User: The target is the helix-turn-helix type 11 domain-containing protein from Arcobacter cloacae.

Target sequence: MMNNYALSHKIVSKIIKLSIQNTLKSDQKVLALMKENSKITIYELMEKLSMSESGIKKVIKKLKDENIISGVGSLKSGYWEIIPKVEDK

Starting minibinder: SEEAQELLNRLIAKQVNKMVKVYPMLKKKVKKLEAEIAKKKKSGKDSSDEKVEKEQVLKALAKGKKEILELLSALPDQDYVKSVLKKIA

Here is the predicted structure of the unmutated complex.
Amino acid sequence: MMNNYALSHKIVSKIIKLSIQNTLKSDQKVLALMKENSKITIYELMEKLSMSESGIKKVIKKLKDENIISGVGSLKSGYWEIIPKVEDK
Amino acid sequence: SEEAQELLNRLIAKQVNKMVKVYPMLKKKVKKLEAEIAKKKKSGKDSSDEKVEKEQVLKALAKGKKEILELLSALPDQDYVKSVLKKIA
């Protein structure tokens, strides 16, 4: 069992991270998580973002329709591919 | 300071409330997948995809529960903690 100081530091860090994440739109959050873990599942996205399955699927559909991502492979061995775009940066 | 701690407690509870809302959605998905697996077994059909999906949901549930418990451990309001524990039991 962690002492109170170590636990408080961990909790504060987690709350700060979640607060920063909450300033983003849903599609930005999903995209960031896919970049971090290309094998992230819809259920992990639901858990991490506190969103419904239909909400996650709607965001994924939007990202696919905009040619930002594609799903590659099967349910068991698949992953998300981030489609490169030419941007003015 | 006592004021900073009270603000932190409110932020933690706010995050826990968000996370808890997803929990029954994931549990419902497990039940649906269990029913689909049973139906396919009865008709002699392959259910490998549903079993993989069920394991993905169970993993998300376990991670969600662990994260909620970590946050709850920092909260002094034991009546609130008990109410959340019932929801994620």

All structures and binding outcomes here are computed predictions, not measurements. What does L8→F + K63→Y + L71→S + A74→I do to the binder?

Advisor: It is predicted to destabilize the complex severely. In the starting design, our template, binder L8, L71 and A74 cover a hydrophobic patch formed by target I11, V12 and I15, while binder K63 sits near target K48. Serine at 71 probably removes useful nonpolar surface, but the variant has no reliable pose, and no single change can be blamed.

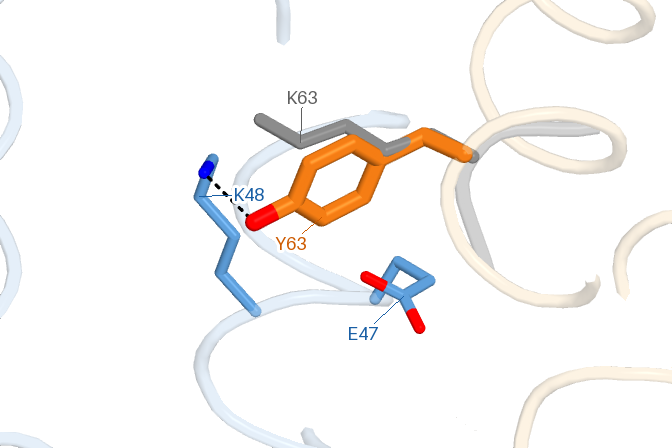
K63→Y near target E47 and K48, with the old side chain gray, the new one orange and target residues blue. Only one of the repeated predictions is pictured each time, with dashes for its possible hydrogen bonds; the text counts only contacts that most of the models share.

User: What about K29→Y + K59→N + K63→I + G64→R?

Advisor: The modelled interaction gets much weaker. Binder K29 lies against target Y43 and forms a salt bridge with target E53, which tyrosine cannot keep. Arginine may also crowd the spot where binder G64 grazes target E47, though the new placement is too uncertain to check.

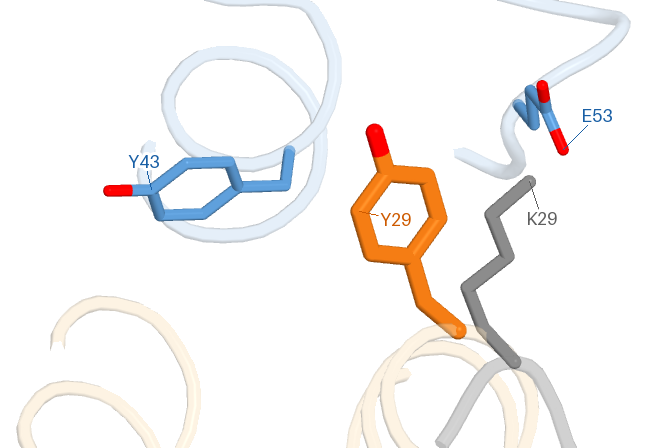
K29→Y beside target Y43 and E53.

User: And I12→E + L26→Y + E70→Q + L71→I?

Advisor: This set is predicted to be very harmful, leaving no dependable pose. It puts a charge where binder I12 meets target I11 and I15, enlarges binder L26 against target Y43 and M46, and removes the charge pairing binder E70 with target K14. Any of these could contribute.

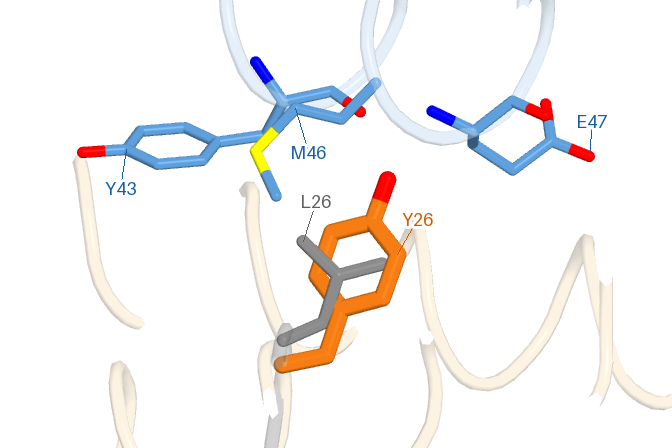
L26→Y, overlaid on the template's pose, with target Y43, M46 and E47.

User: What does A60→K do alone?

Advisor: It is predicted to destabilize the complex greatly. Binder A60, on helix 2, rests against target Y43. The variant cannot be placed with confidence, which suggests that a long, charged side chain does not fit where the proteins approach so closely.

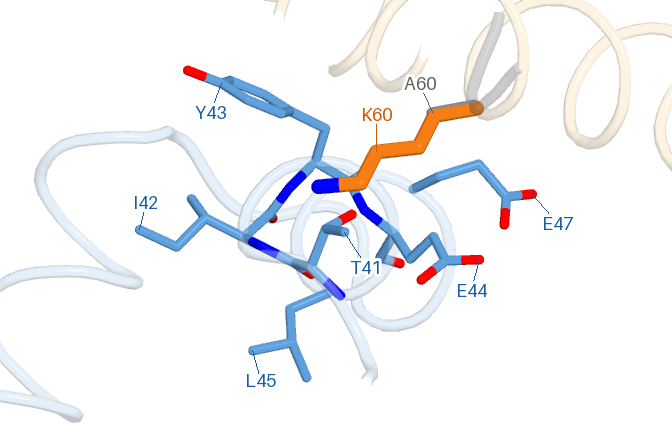
A60→K, overlaid on the template's pose, near target T41, Y43, E44 and E47.

User: How does M19→Q + V22→F + E53→N + L71→V fare?

Advisor: Predicted binding falls sharply, with no clear bound arrangement. In the template, binder V22 touches target M46, and binder E53 hydrogen-bonds to target Y43. Phenylalanine may be too bulky and asparagine too short for those roles, but their effects are not separated.

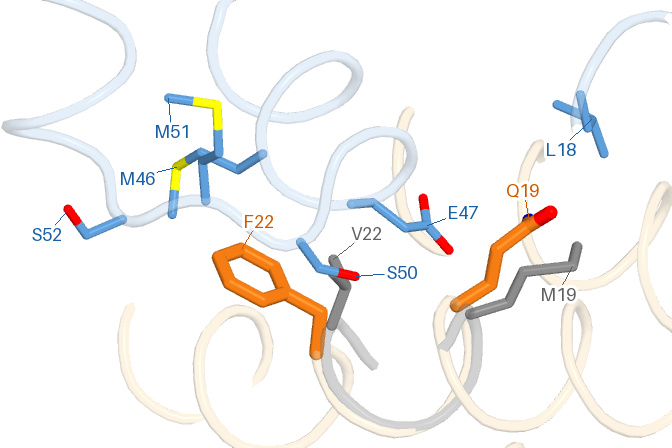
V22→F and M19→Q near target L18, M46, S50 and M51.

User: What happens with D49→Y?

Advisor: The modelled interaction gets weaker. Tyrosine leans on target loop residue L75, just as aspartate does, and binder Q56 also gains contact with L75. These contacts do not explain the decline.

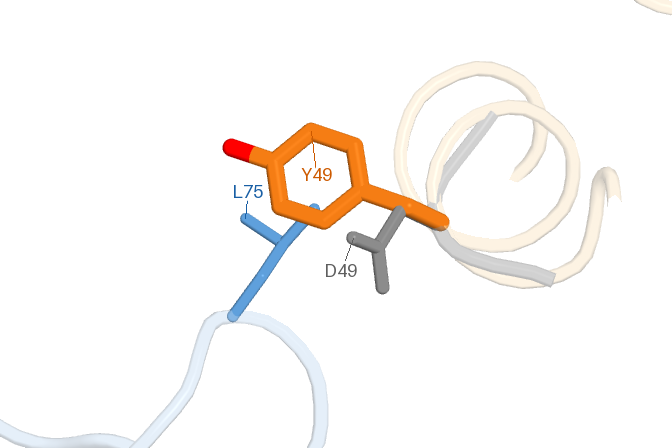
D49→Y beside target L75, with the old binder overlaid on the new pose.

User: And L8→F + D49→N + V52→I + A60→L?

Advisor: Together they are predicted to be highly harmful, and the pose becomes unreliable. Binder L8 meets target V12, binder V52 meets target L75 and K76, and binder A60 meets target Y43. Each of these side chains grows, so crowding is plausible, though its location is unknown.

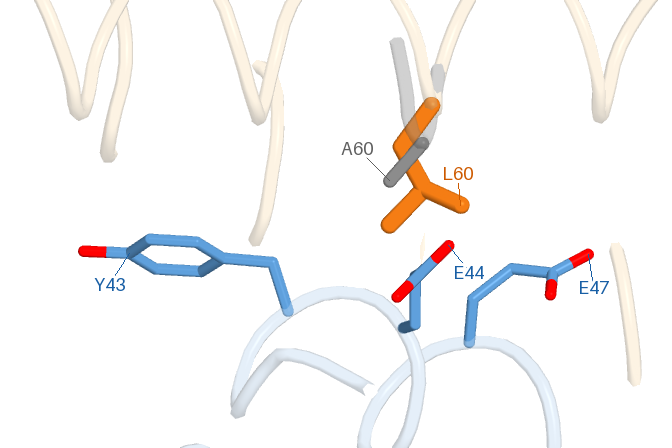
A60→L with target Y43, E44 and E47.

User: What about A60→P?

Advisor: It is predicted to stabilize the complex. Proline keeps alanine's contact with target Y43 and also reaches target E44 and E47. Although proline often disrupts helices, its compact ring seems to fill this space without the length of lysine or leucine. The gain comes even though binder K18 loses target N22 and S50, and binder K29 loses its salt bridge to target E53. This variant becomes the template.

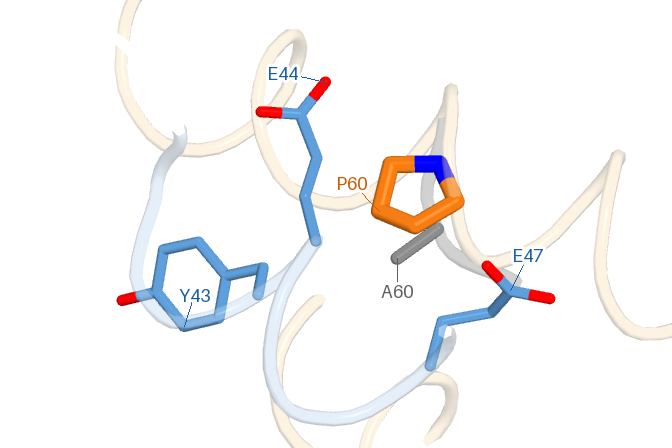
A60→P with target Y43, E44 and E47.

User: On that template, what does Q15→A + V52→I + V57→T + S73→N do?

Advisor: The modelled interaction becomes far weaker, with no trustworthy pose. Alanine trims away the side chain with which binder Q15 reaches target L18, and threonine adds polarity where binder V57 touches target Y43. Either could matter, as could enlarging binder V52 beside target K76.

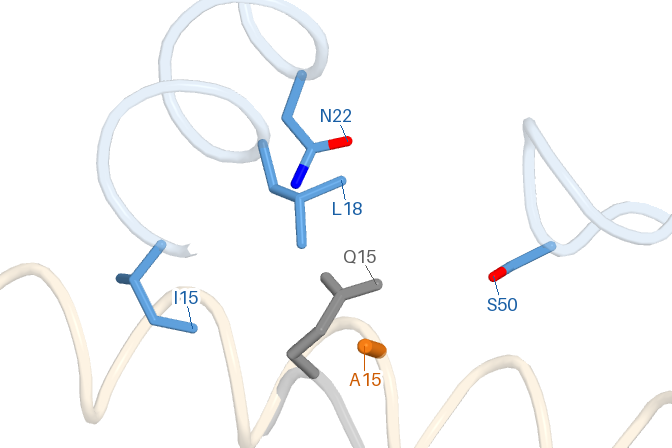
Q15→A, overlaid on the template's pose, with target I15, L18, N22 and S50.

User: How about D79→G?

Advisor: It is predicted to be harmless, with no benefit. Neither residue at this helix 3 position makes lasting contact with the target. Binder Q56 gains a hydrogen bond to the backbone of target L75, to no evident effect, and the template keeps D79.

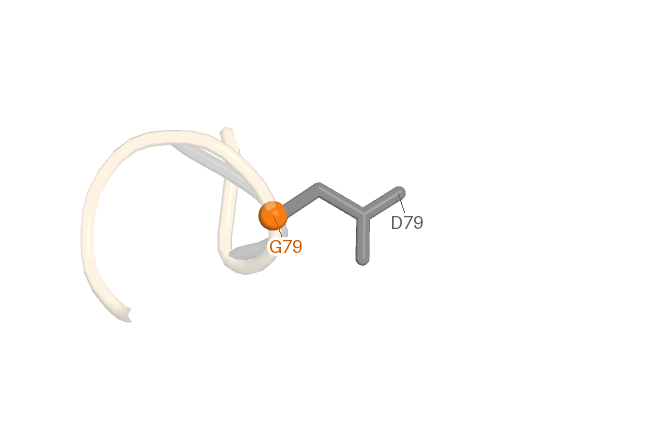
D79→G, with no target residue close enough to draw.

User: And E6→R?

Advisor: Predicted binding is essentially unchanged. This helix 1 position does not engage the target with either charge, which probably explains its tolerance. The template keeps E6.

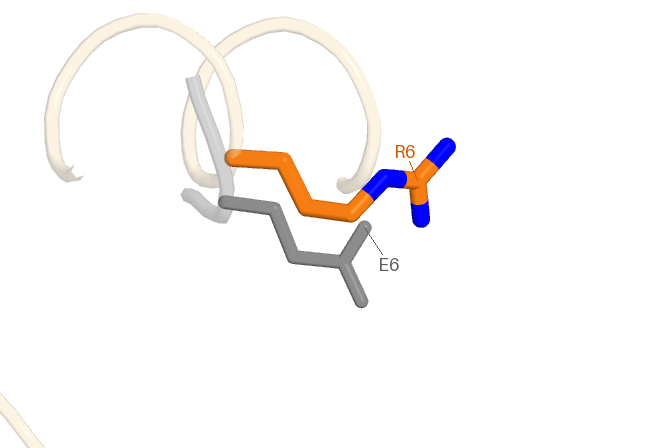
E6→R, with no target residue close enough to draw.

User: What comes of Y23→F + K51→E + E53→D + K63→R?

Advisor: The modelled interaction stays about as strong. The shorter binder D53 loses the hydrogen bond to target Y43, and binder V22 loses target S50 and M51. Meanwhile, binder R63 keeps lysine's salt bridge to target E47, and binder Q15 and K18 gain hydrogen bonds to target N22. Gains and losses may cancel, and the changes are not carried forward.

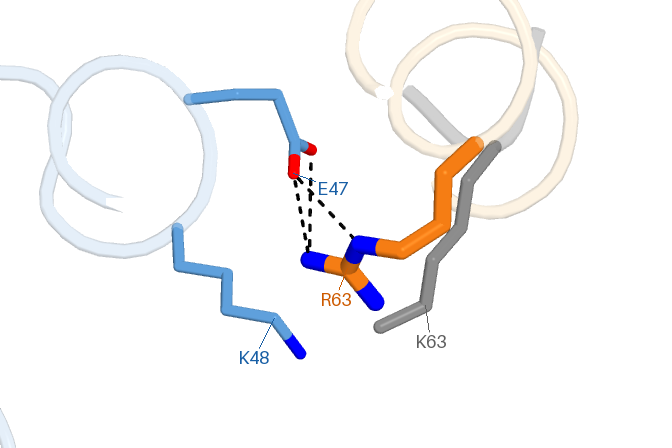
K63→R beside target E47 and K48.

User: What does L26→W do?

Advisor: It is predicted to destabilize the complex strongly. Tryptophan keeps leucine's contacts with target Y43 and M46 and adds target E47, but binder V22 loses its hold on M46. The large ring may disturb the neighbouring packing of helix 1, so touching more residues need not mean fitting better.

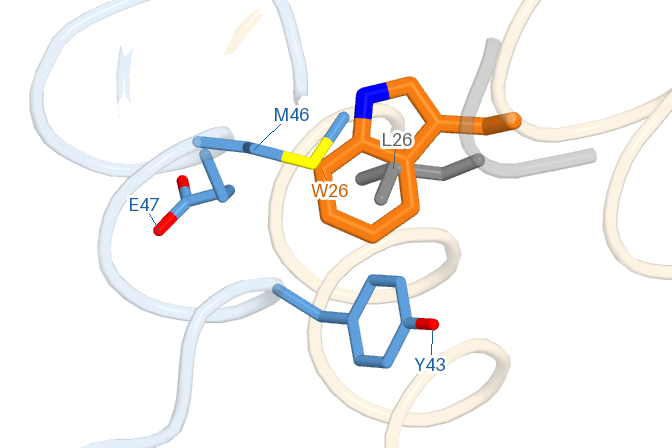
L26→W with target Y43, M46 and E47.

User: And K14→Q + S48→E + K63→R + L71→F in the binder?

Advisor: The modelled interaction gets stronger. Binder L71 touches only target I11, whereas F71 spreads over target I11, K14 and I15, a surface that suits a broad nonpolar ring. Binder E48 forms a salt bridge with target K76, which serine only brushes. Nearby, binder V52 gains contact with target L75, and binder Q56 hydrogen-bonds to that residue's backbone.

Binder R63 retains the bridge to target E47 and adds packing against target K48, while binder position 14 stays out of contact. F71 and E48 are plausible contributors, but neither is tested alone. All four changes join P60 in the template.

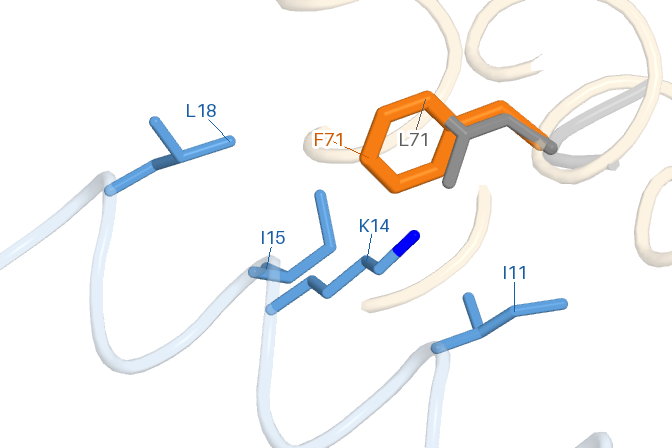
L71→F with target I11, K14, I15 and L18.

User: From there, what about L58→E?

Advisor: It is predicted to be very harmful, and the binder has no settled pose. Binder L58 makes no consistent target contact, so the interface gives no direct explanation. A charge here may upset the binder's own helix packing.

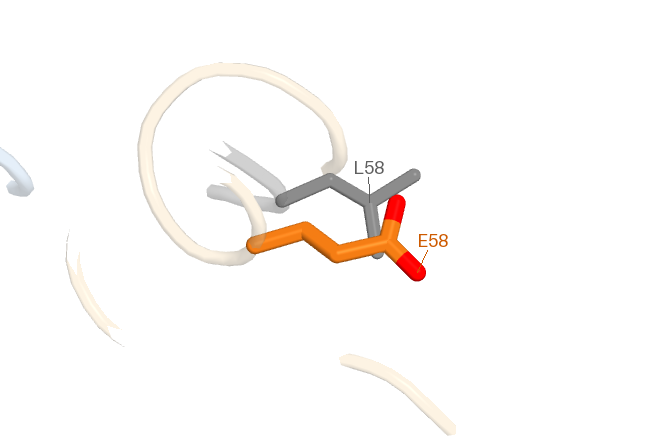
L58→E, overlaid on the template's pose, with no target residue close enough to draw.

User: How does binder E53→I fare?

Advisor: The modelled interaction weakens drastically, leaving no reliable pose. Binder E53 lies against target Y43 and hydrogen-bonds to it, a bond isoleucine cannot make. Yet the variant containing D53 loses that bond at no net cost, so the trouble may instead be a branched, nonpolar side chain replacing an acidic one.

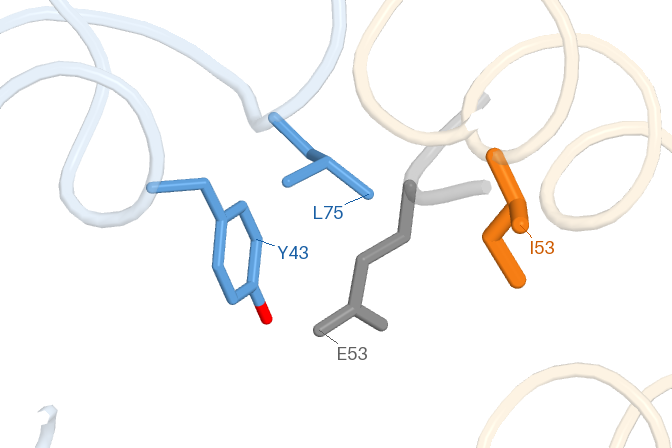
Binder E53→I, overlaid on the template's pose, with target Y43 and L75.

User: What about K59→R?

Advisor: It is predicted to destabilize the complex. In this template, binder K59 forms a salt bridge with target E44, while arginine holds no persistent contact. The charge is the same, so side-chain geometry probably makes the difference.

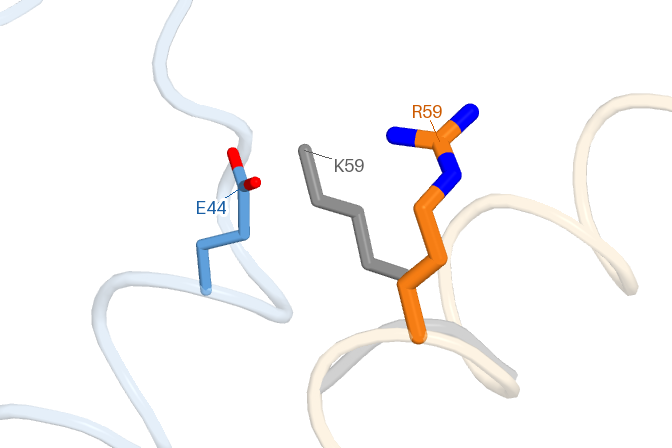
K59→R near target E44.

User: And L8→H + L11→I + M19→I + V52→I?

Advisor: Predicted binding is much weaker. Binder L8 covers target V12 and I15, but the more polar histidine only skims V12. The isoleucines keep their predecessors' contacts, yet binder V22 loses target M51, and binder E70 loses its bridge to target K10. Target E53 regains its bridge with binder K29 but also lies near the like-charged binder E53. Poorer hydrophobic coverage may contribute, though no change is isolated.

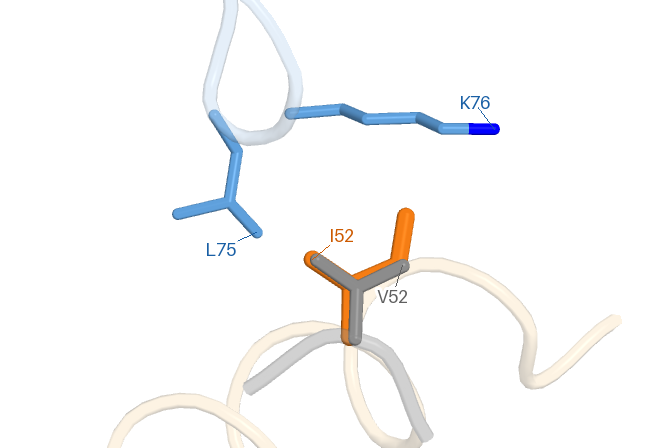
V52→I beside target L75 and K76.

User: Which design is best overall?

Advisor: The predictions favor the starting binder with K14→Q + S48→E + A60→P + K63→R + L71→F, whose interface is modelled with confidence.

Final sequence: SEEAQELLNRLIAQQVNKMVKVYPMLKKKVKKLEAEIAKKKKSGKDSEDEKVEKEQVLKPLARGKKEILEFLSALPDQDYVKSVLKKIA

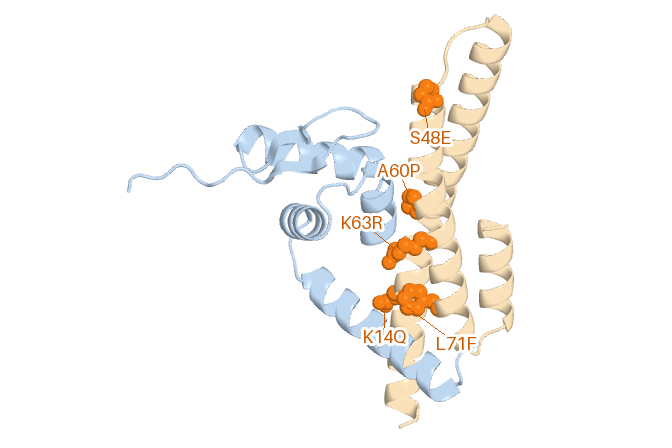
The final complex, with the target pale blue, the binder pale orange and side chains that differ from the start as orange spheres.

User: What does this target want from a binder?

Advisor: The predictions favor nonpolar cover for target I11, V12 and I15, supplied by binder L8, L11, I12, F71 and A74. Around target Y43 and M46, they favor modestly sized hydrophobic residues at binder 22, 26 and 57, an acidic residue at 53, and compact proline at 60, the only change predicted to help on its own.

Complementary charges surround these patches in the favored design: binder E48 pairs with target K76, binder K59 with target E44, binder R63 with target E47, and binder E67 and E70 with target K14. Binder V52 and Q56 hold the target loop at L75.

Single changes argue against tryptophan at binder 26, tyrosine at 49, isoleucine at 53, glutamate at 58, arginine at 59 and lysine at 60. Less certainly, the combined variants suggest keeping polar side chains out of binder positions 8, 12 and 71.